An exposed phenylalanine, with a histidine and a patch of valines and proline nearby, marked this site on serine acetyltransferase from Bacillaceae, the target of a 63-residue helical minibinder.

Target sequence: MLPELYYQRLLRKSEYLKSQGKKSAFASKRYNWSLRKLKQVGSKLGFSIHPQSFGPGLKIPHYGSVTVNKKARIGKNCEIHSGVNIGAHKGVAPKIGNNVYIGPGAKIFGNVKIGNNVSIGANSVVTKDLPDNVTVVGVPAKIIKTNTKSQSRRGYDIVKERRQESMSES

Starting binder: QSLQSFLYDLLQYDTMEERKKFLIEKGFFKGNISDEEVDAHMEFAAQKIGEGATYEEVKAYYQ

Predicted structure:
């Protein structure tokens, strides 16, 4: 099993156990141990990601450093690559929409609202709001095109994405 | 001063001239600097954030 797939399973398990933790002392202890394991495995792979920071359908294609501030909130179907930092500035962290692609080495900092269906190019630095449906590159990040399709459609998450779309239509 | 906070503040300026002035005030450069040097500095700072470097470690490159 790929190490990044194992980490993603641990992350989702920790989220489940967090939802159960107030039901009993046993459930709370299971959550605490799962979080310790998540941090242990994460430190080996370079991941610092907190439960519930990401909506469903998170895809982490490769191991490597990925650091996400605990206050950051990212929507459904995010694809996040190695070398990415999502950080707070003065206690406020980014809020990021659905179907966002975050390329290798990208940095997203501060009180930033990023819309849906956004692609952030490799090594880009985002410190200002981005509207829906854009592709950005550079330092500072600049809009280079308008998107008409989902920016986060890769690998083993295609089935989840289609199921989520079917449920929304229901 | 964290390196992340430094880069964030630098990128809030709208013009390269403002960024140059800020970099000179912070002690990264002593005189005239080109737009290309500012761009290179911003890219270097972003790279060093990914490597876990501190503000002081990055500033030391310019001492």
């Amino acid at each position: 099993m790929l190490p990044e797939l194992y980490y993603q399973r641990l992350l989702r398990k920790s989220e489940y156990l967090k939802s159960q933790g107030k039901k009993s002392a046993f459930a709370s202890k299971r959550y605490n141990w799962s979080l310790r394991k998540l941090k242990q495995v994460g430190s080996k792979l370079g991941f610092s990601i907190h439960p519930q920071s990401f909506g469903p359908g998170l895809k982490i294609p490769h191991y490597g450093s990925v650091t996400v501030n605990k206050k950051a909130r990212i929507g459904k179907n995010c694809e996040i690559h190695s070398g990415v930092n999502i950080g707070a500035h003065k206690g406020v962290a980014p809020k990021i929409g659905n179907n966002v692609y975050i390329g290798p080495g990208a940095k997203i900092f501060g009180n930033v609202k990023i819309g849906n269906n956004v692609s952030i190019g490799a090594n880009s630095v985002v410190t200002k709001d981005l509207p829906d449906n854009v592709t950005v590159v550079g330092v500072p990040a600049k809009i280079i095109k308008t998107n008409t399709k989902s920016q986060s459609r890769r690998g083993y998450d295609i089935v989840k994405e289609r199921r989520q779309e079917s449920m929304s239509e229901s | 001063q964290s390196l992340q906070s430094f880069l964030y503040d630098l990128l809030q300026y709208d013009t390269m001239e403002e960024r140059k002035k800020f970099l000179i005030e912070k002690g990264f450069f002593k005189g005239n600097i080109s737009d290309e040097e500012v761009d290179a500095h911003m890219e270097f700072a972003a790279q060093k954030i990914g490597e876990g470097a501190t503000y002081e470690e990055v500033k030391a490159y310019y001492q």

All structures and outcomes here were computed, and none was checked at the bench.

Binder helix 1 lay across target His89, Phe109, Val125, Thr127, Val139 and Pro140, while helix 3 met target Lys107, Phe109 and Val139. Each variant was made from the working design, meaning the best so far, and all substitutions were in the binder.

## Variant 1: Leu11→Met, Arg19→Gln, Ile49→Met

Leu11 rested against target Val125, Val139 and Pro140, Arg19 grazed Pro140, and Ile49 met target Lys107 and Phe109. Computed binding went down sharply. The binder could not be placed reliably, and the three substitutions could not be judged separately.

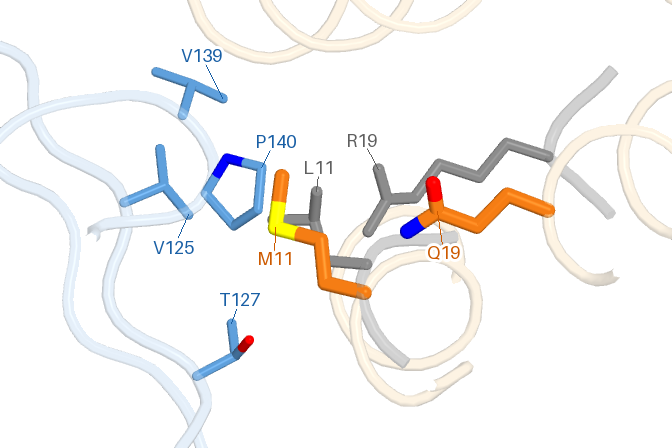
Leu11→Met and Arg19→Gln, with old side chains gray, new ones orange, and target Val125, Thr127, Val139 and Pro140 blue. Only one of the repeated predictions is pictured each time, with dashes for its possible hydrogen bonds; the text counts only contacts that most of the models share.

## Variant 2: Gly50→Trp

Gly50, in helix 3, lightly brushed target Ser65, Asn85 and Lys107. With tryptophan there, the design was a poorer predicted binder. No dependable binding mode emerged, perhaps because the indole needed more room than glycine had left.

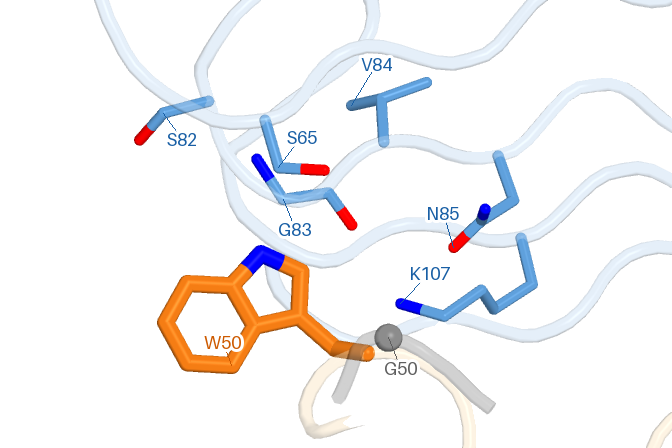
Gly50→Trp near target Ser65, Asn85 and Lys107.

## Variant 3: Phe28→Ile

Phe28 sat in a loop without lasting target contact. Computed binding was essentially unchanged, and the substitution was not kept. Isoleucine also stayed off the interface, which probably explained the indifference.

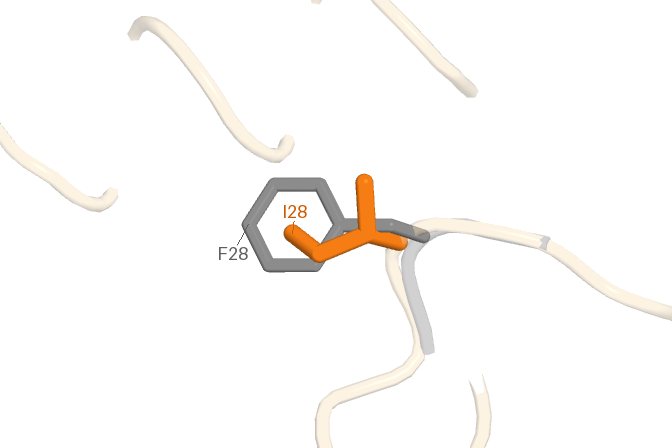
Phe28→Ile, with no target residue close enough to draw.

## Variant 4: Arg19→Leu

Arg19, in helix 2, only just reached target Pro140. This variant was predicted to bind far more weakly, and its placement became uncertain. So faint a contact hardly explained the loss; arginine's charge or length may have mattered in some other way.

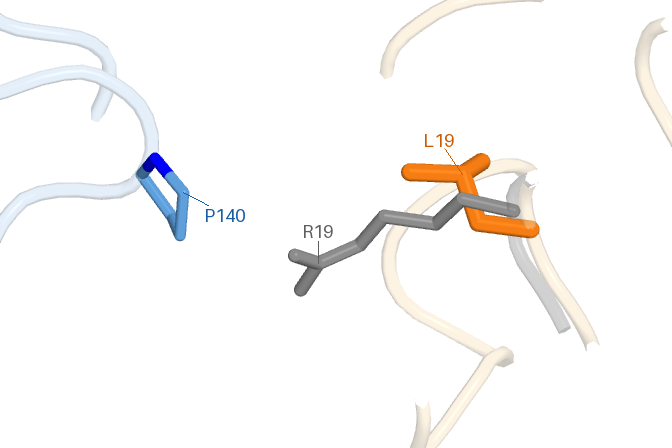
Arg19→Leu beside target Pro140, overlaid on the earlier design's pose.

## Variant 5: Leu11→Glu, Glu43→Arg

Leu11 covered the target's valines and proline, and Glu43, in helix 3, leaned on target Val139. The pair was far inferior by the score and gave no credible complex. Burying a carboxylate at position 11 was a likely cause, though Arg43 was never tried alone.

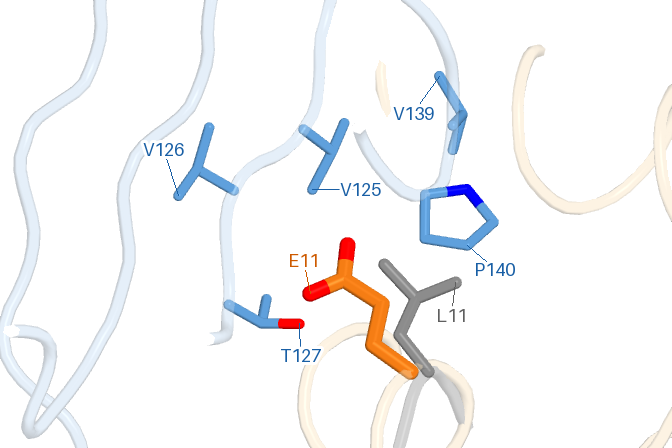
Leu11→Glu, superimposed on the earlier pose, with target Val125, Thr127, Val139 and Pro140.

## Variant 6: Ser5→Gly, Glu43→Lys

Ser5, in helix 1, skimmed target His89, while Glu43 lay against target Val139. Computed binding went up greatly, and this became the working design. Gly5 and Lys43 touched the same partners as before, so their contacts did not explain the gain. Lysine's long aliphatic stem or its charge may have helped, but neither substitution was isolated.

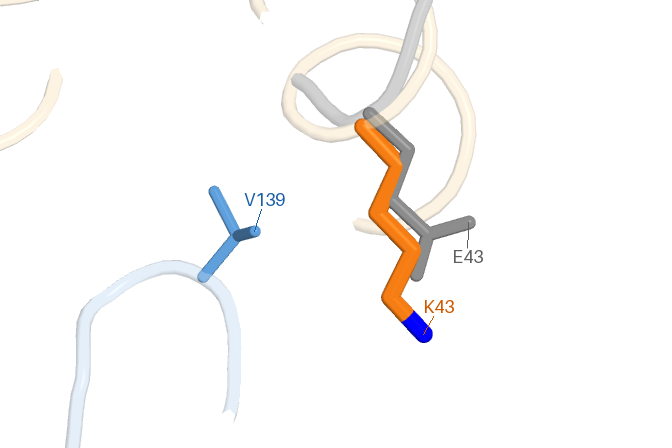
Glu43→Lys next to target Val139.

## Variant 7: Leu11→Phe, Arg19→Val

In the new working design, Leu11 contacted target Val125, Thr127, Val139 and Pro140, and Arg19 rested on Pro140. The result was a much poorer predicted binder. Phe11 kept leucine's partners, but Val19 fell short of the target, binder Leu7 lost target Val125, and binder Gln12 lost its hydrogen bond to target Thr127. The larger ring may have shifted helix 1, although losing arginine could have sufficed.

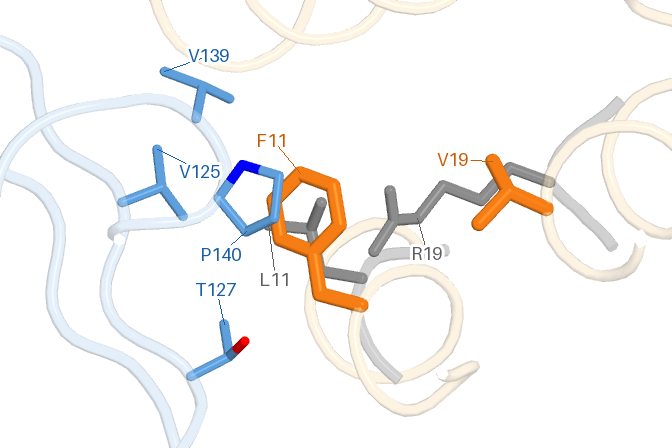
Leu11→Phe and Arg19→Val with target Val125, Thr127, Val139 and Pro140.

## Variant 8: Phe44→His

Phe44, in helix 3, had no persistent contact with the target. The variant was predicted to bind more tightly, and His44 was carried forward. Histidine made no such contact either, so any benefit was presumably indirect, perhaps through the binder's own packing.

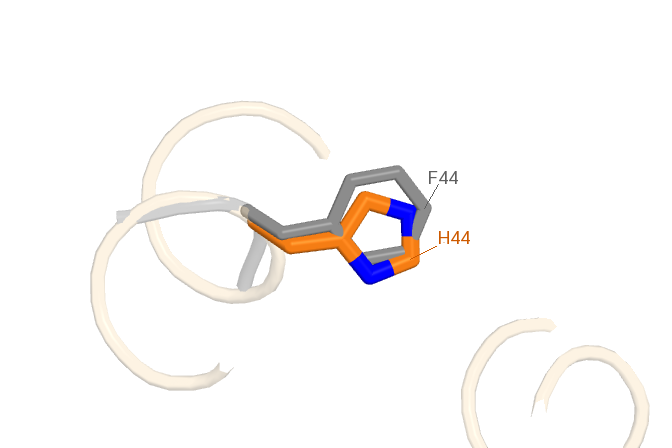
Phe44→His, with no target residue within drawing range.

## Variant 9: Asp9→Glu

Asp9, in helix 1, made glancing contact with target His89. The score rated this variant about level with the working design, which stayed as it was. The longer Glu9 settled against His89, but binder Leu11 lost target Val139 and binder Gln12 lost its hydrogen bond to target Thr127. These changes may have cancelled out.

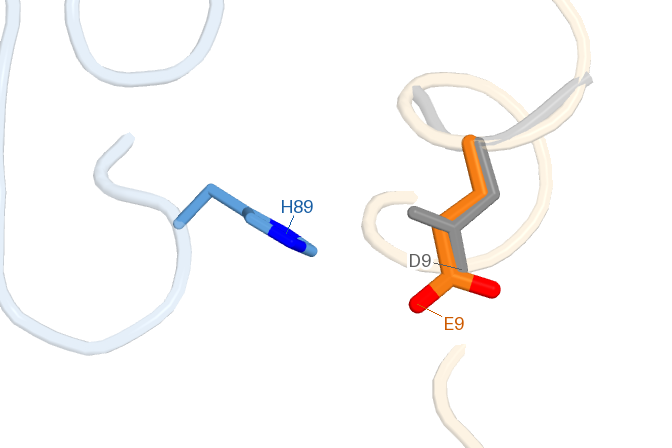
Asp9→Glu beside target His89.

## Variant 10: Asp9→Glu, His41→Phe, Gln47→Arg

Asp9 grazed target His89, whereas His41 and Gln47, in helix 3, were off the interface. The combination was superior by the score, and all three substitutions entered the working design. Glu9 again met His89 and binder Leu11 again lost target Val139, while Phe41 and Arg47 found no steady target partner. Since Glu9 alone had been neutral, the gain probably required at least one helix 3 change.

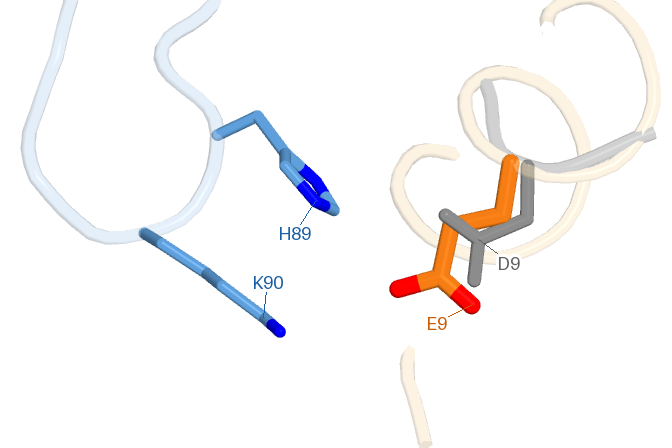
Asp9→Glu with target His89 and Lys90.

## Variant 11: Lys43→Val

Lys43 lay alongside target Val139. Replacing it sent computed binding down steeply. Val43 still touched Val139, so that contact alone was apparently insufficient. Lysine's reach and positive charge may have counted, and β-branched valine is also a poor helix former.

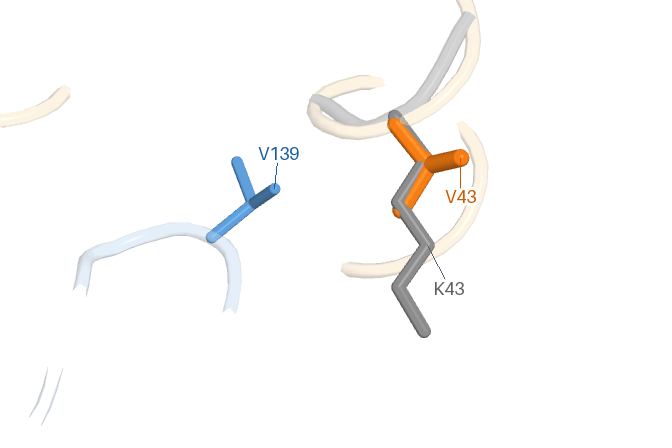
Lys43→Val next to target Val139.

## Variant 12: Leu7→Phe, Tyr8→Asn, Gln12→Asn

Leu7 brushed target Phe109 and Val125, Tyr8 nestled among target His89, Phe109, Gly110 and Thr127, and Gln12 hydrogen-bonded to the Thr127 backbone. The variant was predicted to bind much more weakly. It had no trustworthy placement, plausibly because the short asparagines replaced neither the ring's surface nor glutamine's reach, though Phe7 could also have contributed.

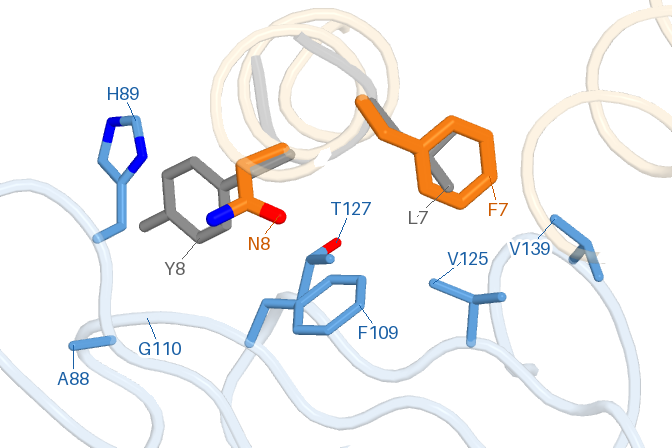
Tyr8→Asn and Leu7→Phe, overlaid on the earlier pose, with target His89, Phe109, Val125 and Thr127.

## Variant 13: Tyr13→His, Phe28→Ile, Tyr61→Glu

Tyr13 and Phe28 in loops, and Tyr61 in helix 4, all lacked stable target contacts. Computed binding held about steady, and none of the substitutions was kept. The replacements likewise stayed clear of the target, consistent with tolerant positions.

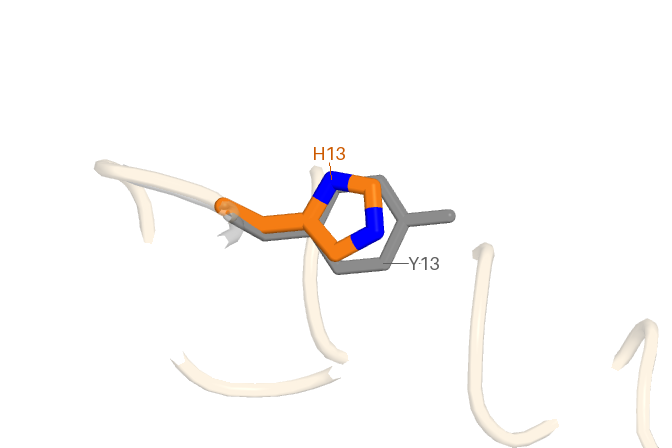
Tyr13→His, with no target residue near enough to show.

## Variant 14: Tyr8→His

Tyr8 spanned target His89, Phe109, Gly110 and Thr127. Histidine made this a far poorer predicted binder. His8 gained a hydrogen bond to His89 and retained Phe109 and Thr127, but lost Gly110. The new bond apparently could not compensate for a smaller, more polar ring.

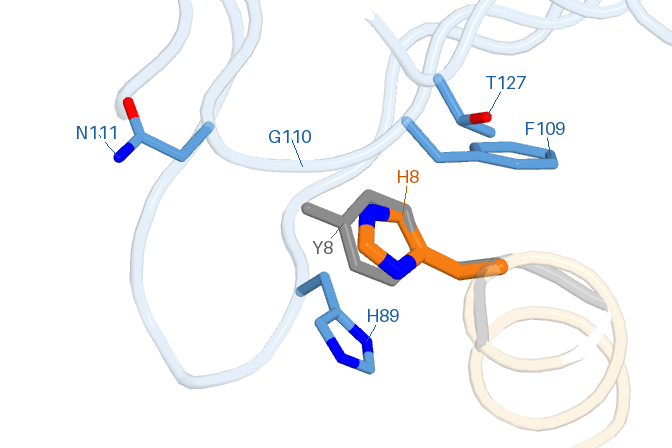
Tyr8→His among target His89, Phe109, Gly110 and Thr127.

## Variant 15: Leu11→Gln, Gln12→Arg

Leu11 sat against target Val125, Thr127 and Pro140, and Gln12 bonded to the Thr127 backbone. By the score, this variant was greatly inferior. No convincing complex formed. A polar amide probably suited the nonpolar patch badly, and arginine may have disrupted the backbone bond.

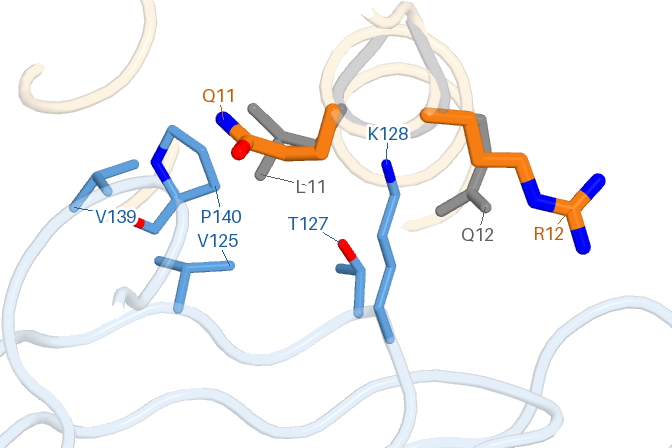
Leu11→Gln and Gln12→Arg, placed on the earlier pose, with target Val125, Thr127, Lys128 and Pro140.

## Variant 16: Gln4→Lys, Tyr8→Glu

Gln4 hydrogen-bonded to the backbone of target Ala88 and, like Tyr8, touched target Phe109. Computed binding dropped a long way, leaving the binder's position unresolved. Two charged groups were probably poor company for Phe109, although their separate effects were unknown.

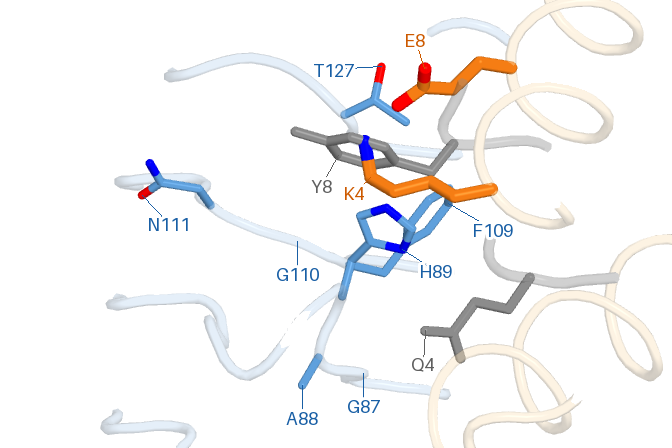
Tyr8→Glu and Gln4→Lys near target Ala88, His89, Phe109 and Thr127.

## Variant 17: Tyr8→Phe, Arg19→Thr, Ala46→Lys

Tyr8 occupied its niche by target Phe109, Arg19 lay on target Pro140, and Ala46, in helix 3, skimmed target Lys107 and Val125. The variant was predicted to bind far more weakly, with no reliable arrangement on the target. The missing hydroxyl, the lost arginine or a new positive charge near Lys107 could each have been responsible.

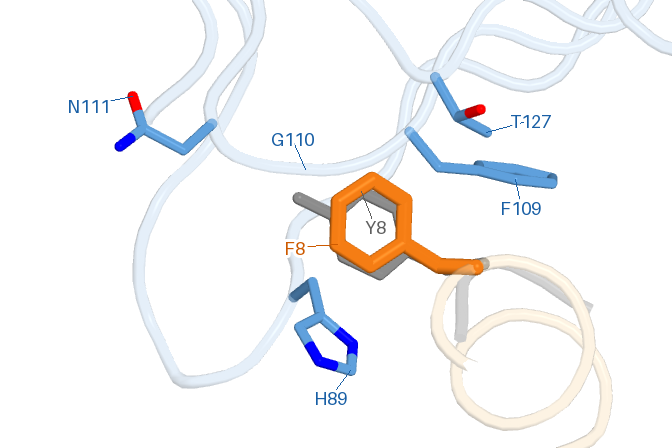
Tyr8→Phe, superimposed on the earlier pose, with target His89, Phe109, Gly110 and Thr127.

## The final design

Variant 10 was the best overall: QSLQGFLYELLQYDTMEERKKFLIEKGFFKGNISDEEVDAFMKHAARKIGEGATYEEVKAYYQ

It carried Ser5→Gly, Asp9→Glu, His41→Phe, Glu43→Lys, Phe44→His and Gln47→Arg. It was a far better predicted binder than the start, with a confidently modelled interface.

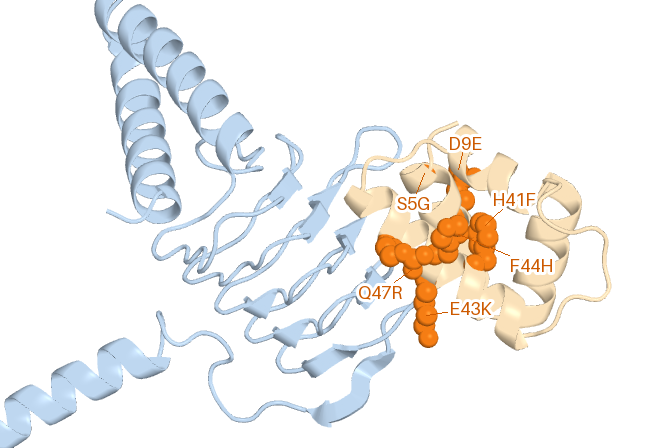
The final complex, with the target pale blue, the binder pale orange and side chains differing from the start as orange spheres.

## What the target wanted

The predictions favored a binder whose helix 1 set a large aromatic ring, Tyr8, against target His89 and Phe109, and a medium aliphatic side chain, Leu11, on target Val125 and Pro140. Around these, binder Gln4 and Gln12 supplied amides for hydrogen bonds to the target backbone, Asp14 formed a salt bridge with target Lys128, and Met42 and Ile49 added nonpolar contact, though none of these five was varied alone.

They also favored long, positively charged side chains at the edge: binder Arg19 by target Pro140 and binder Lys43 by target Val139. The clearest things to avoid were shorter hydrophobic residues at those two positions and a smaller ring at position 8. Bulk at position 50 was also disfavored, as was every variant replacing Leu11, always alongside other changes. Helix 3 positions outside the interface were worth varying, since computed binding rose there without any new contact from those residues.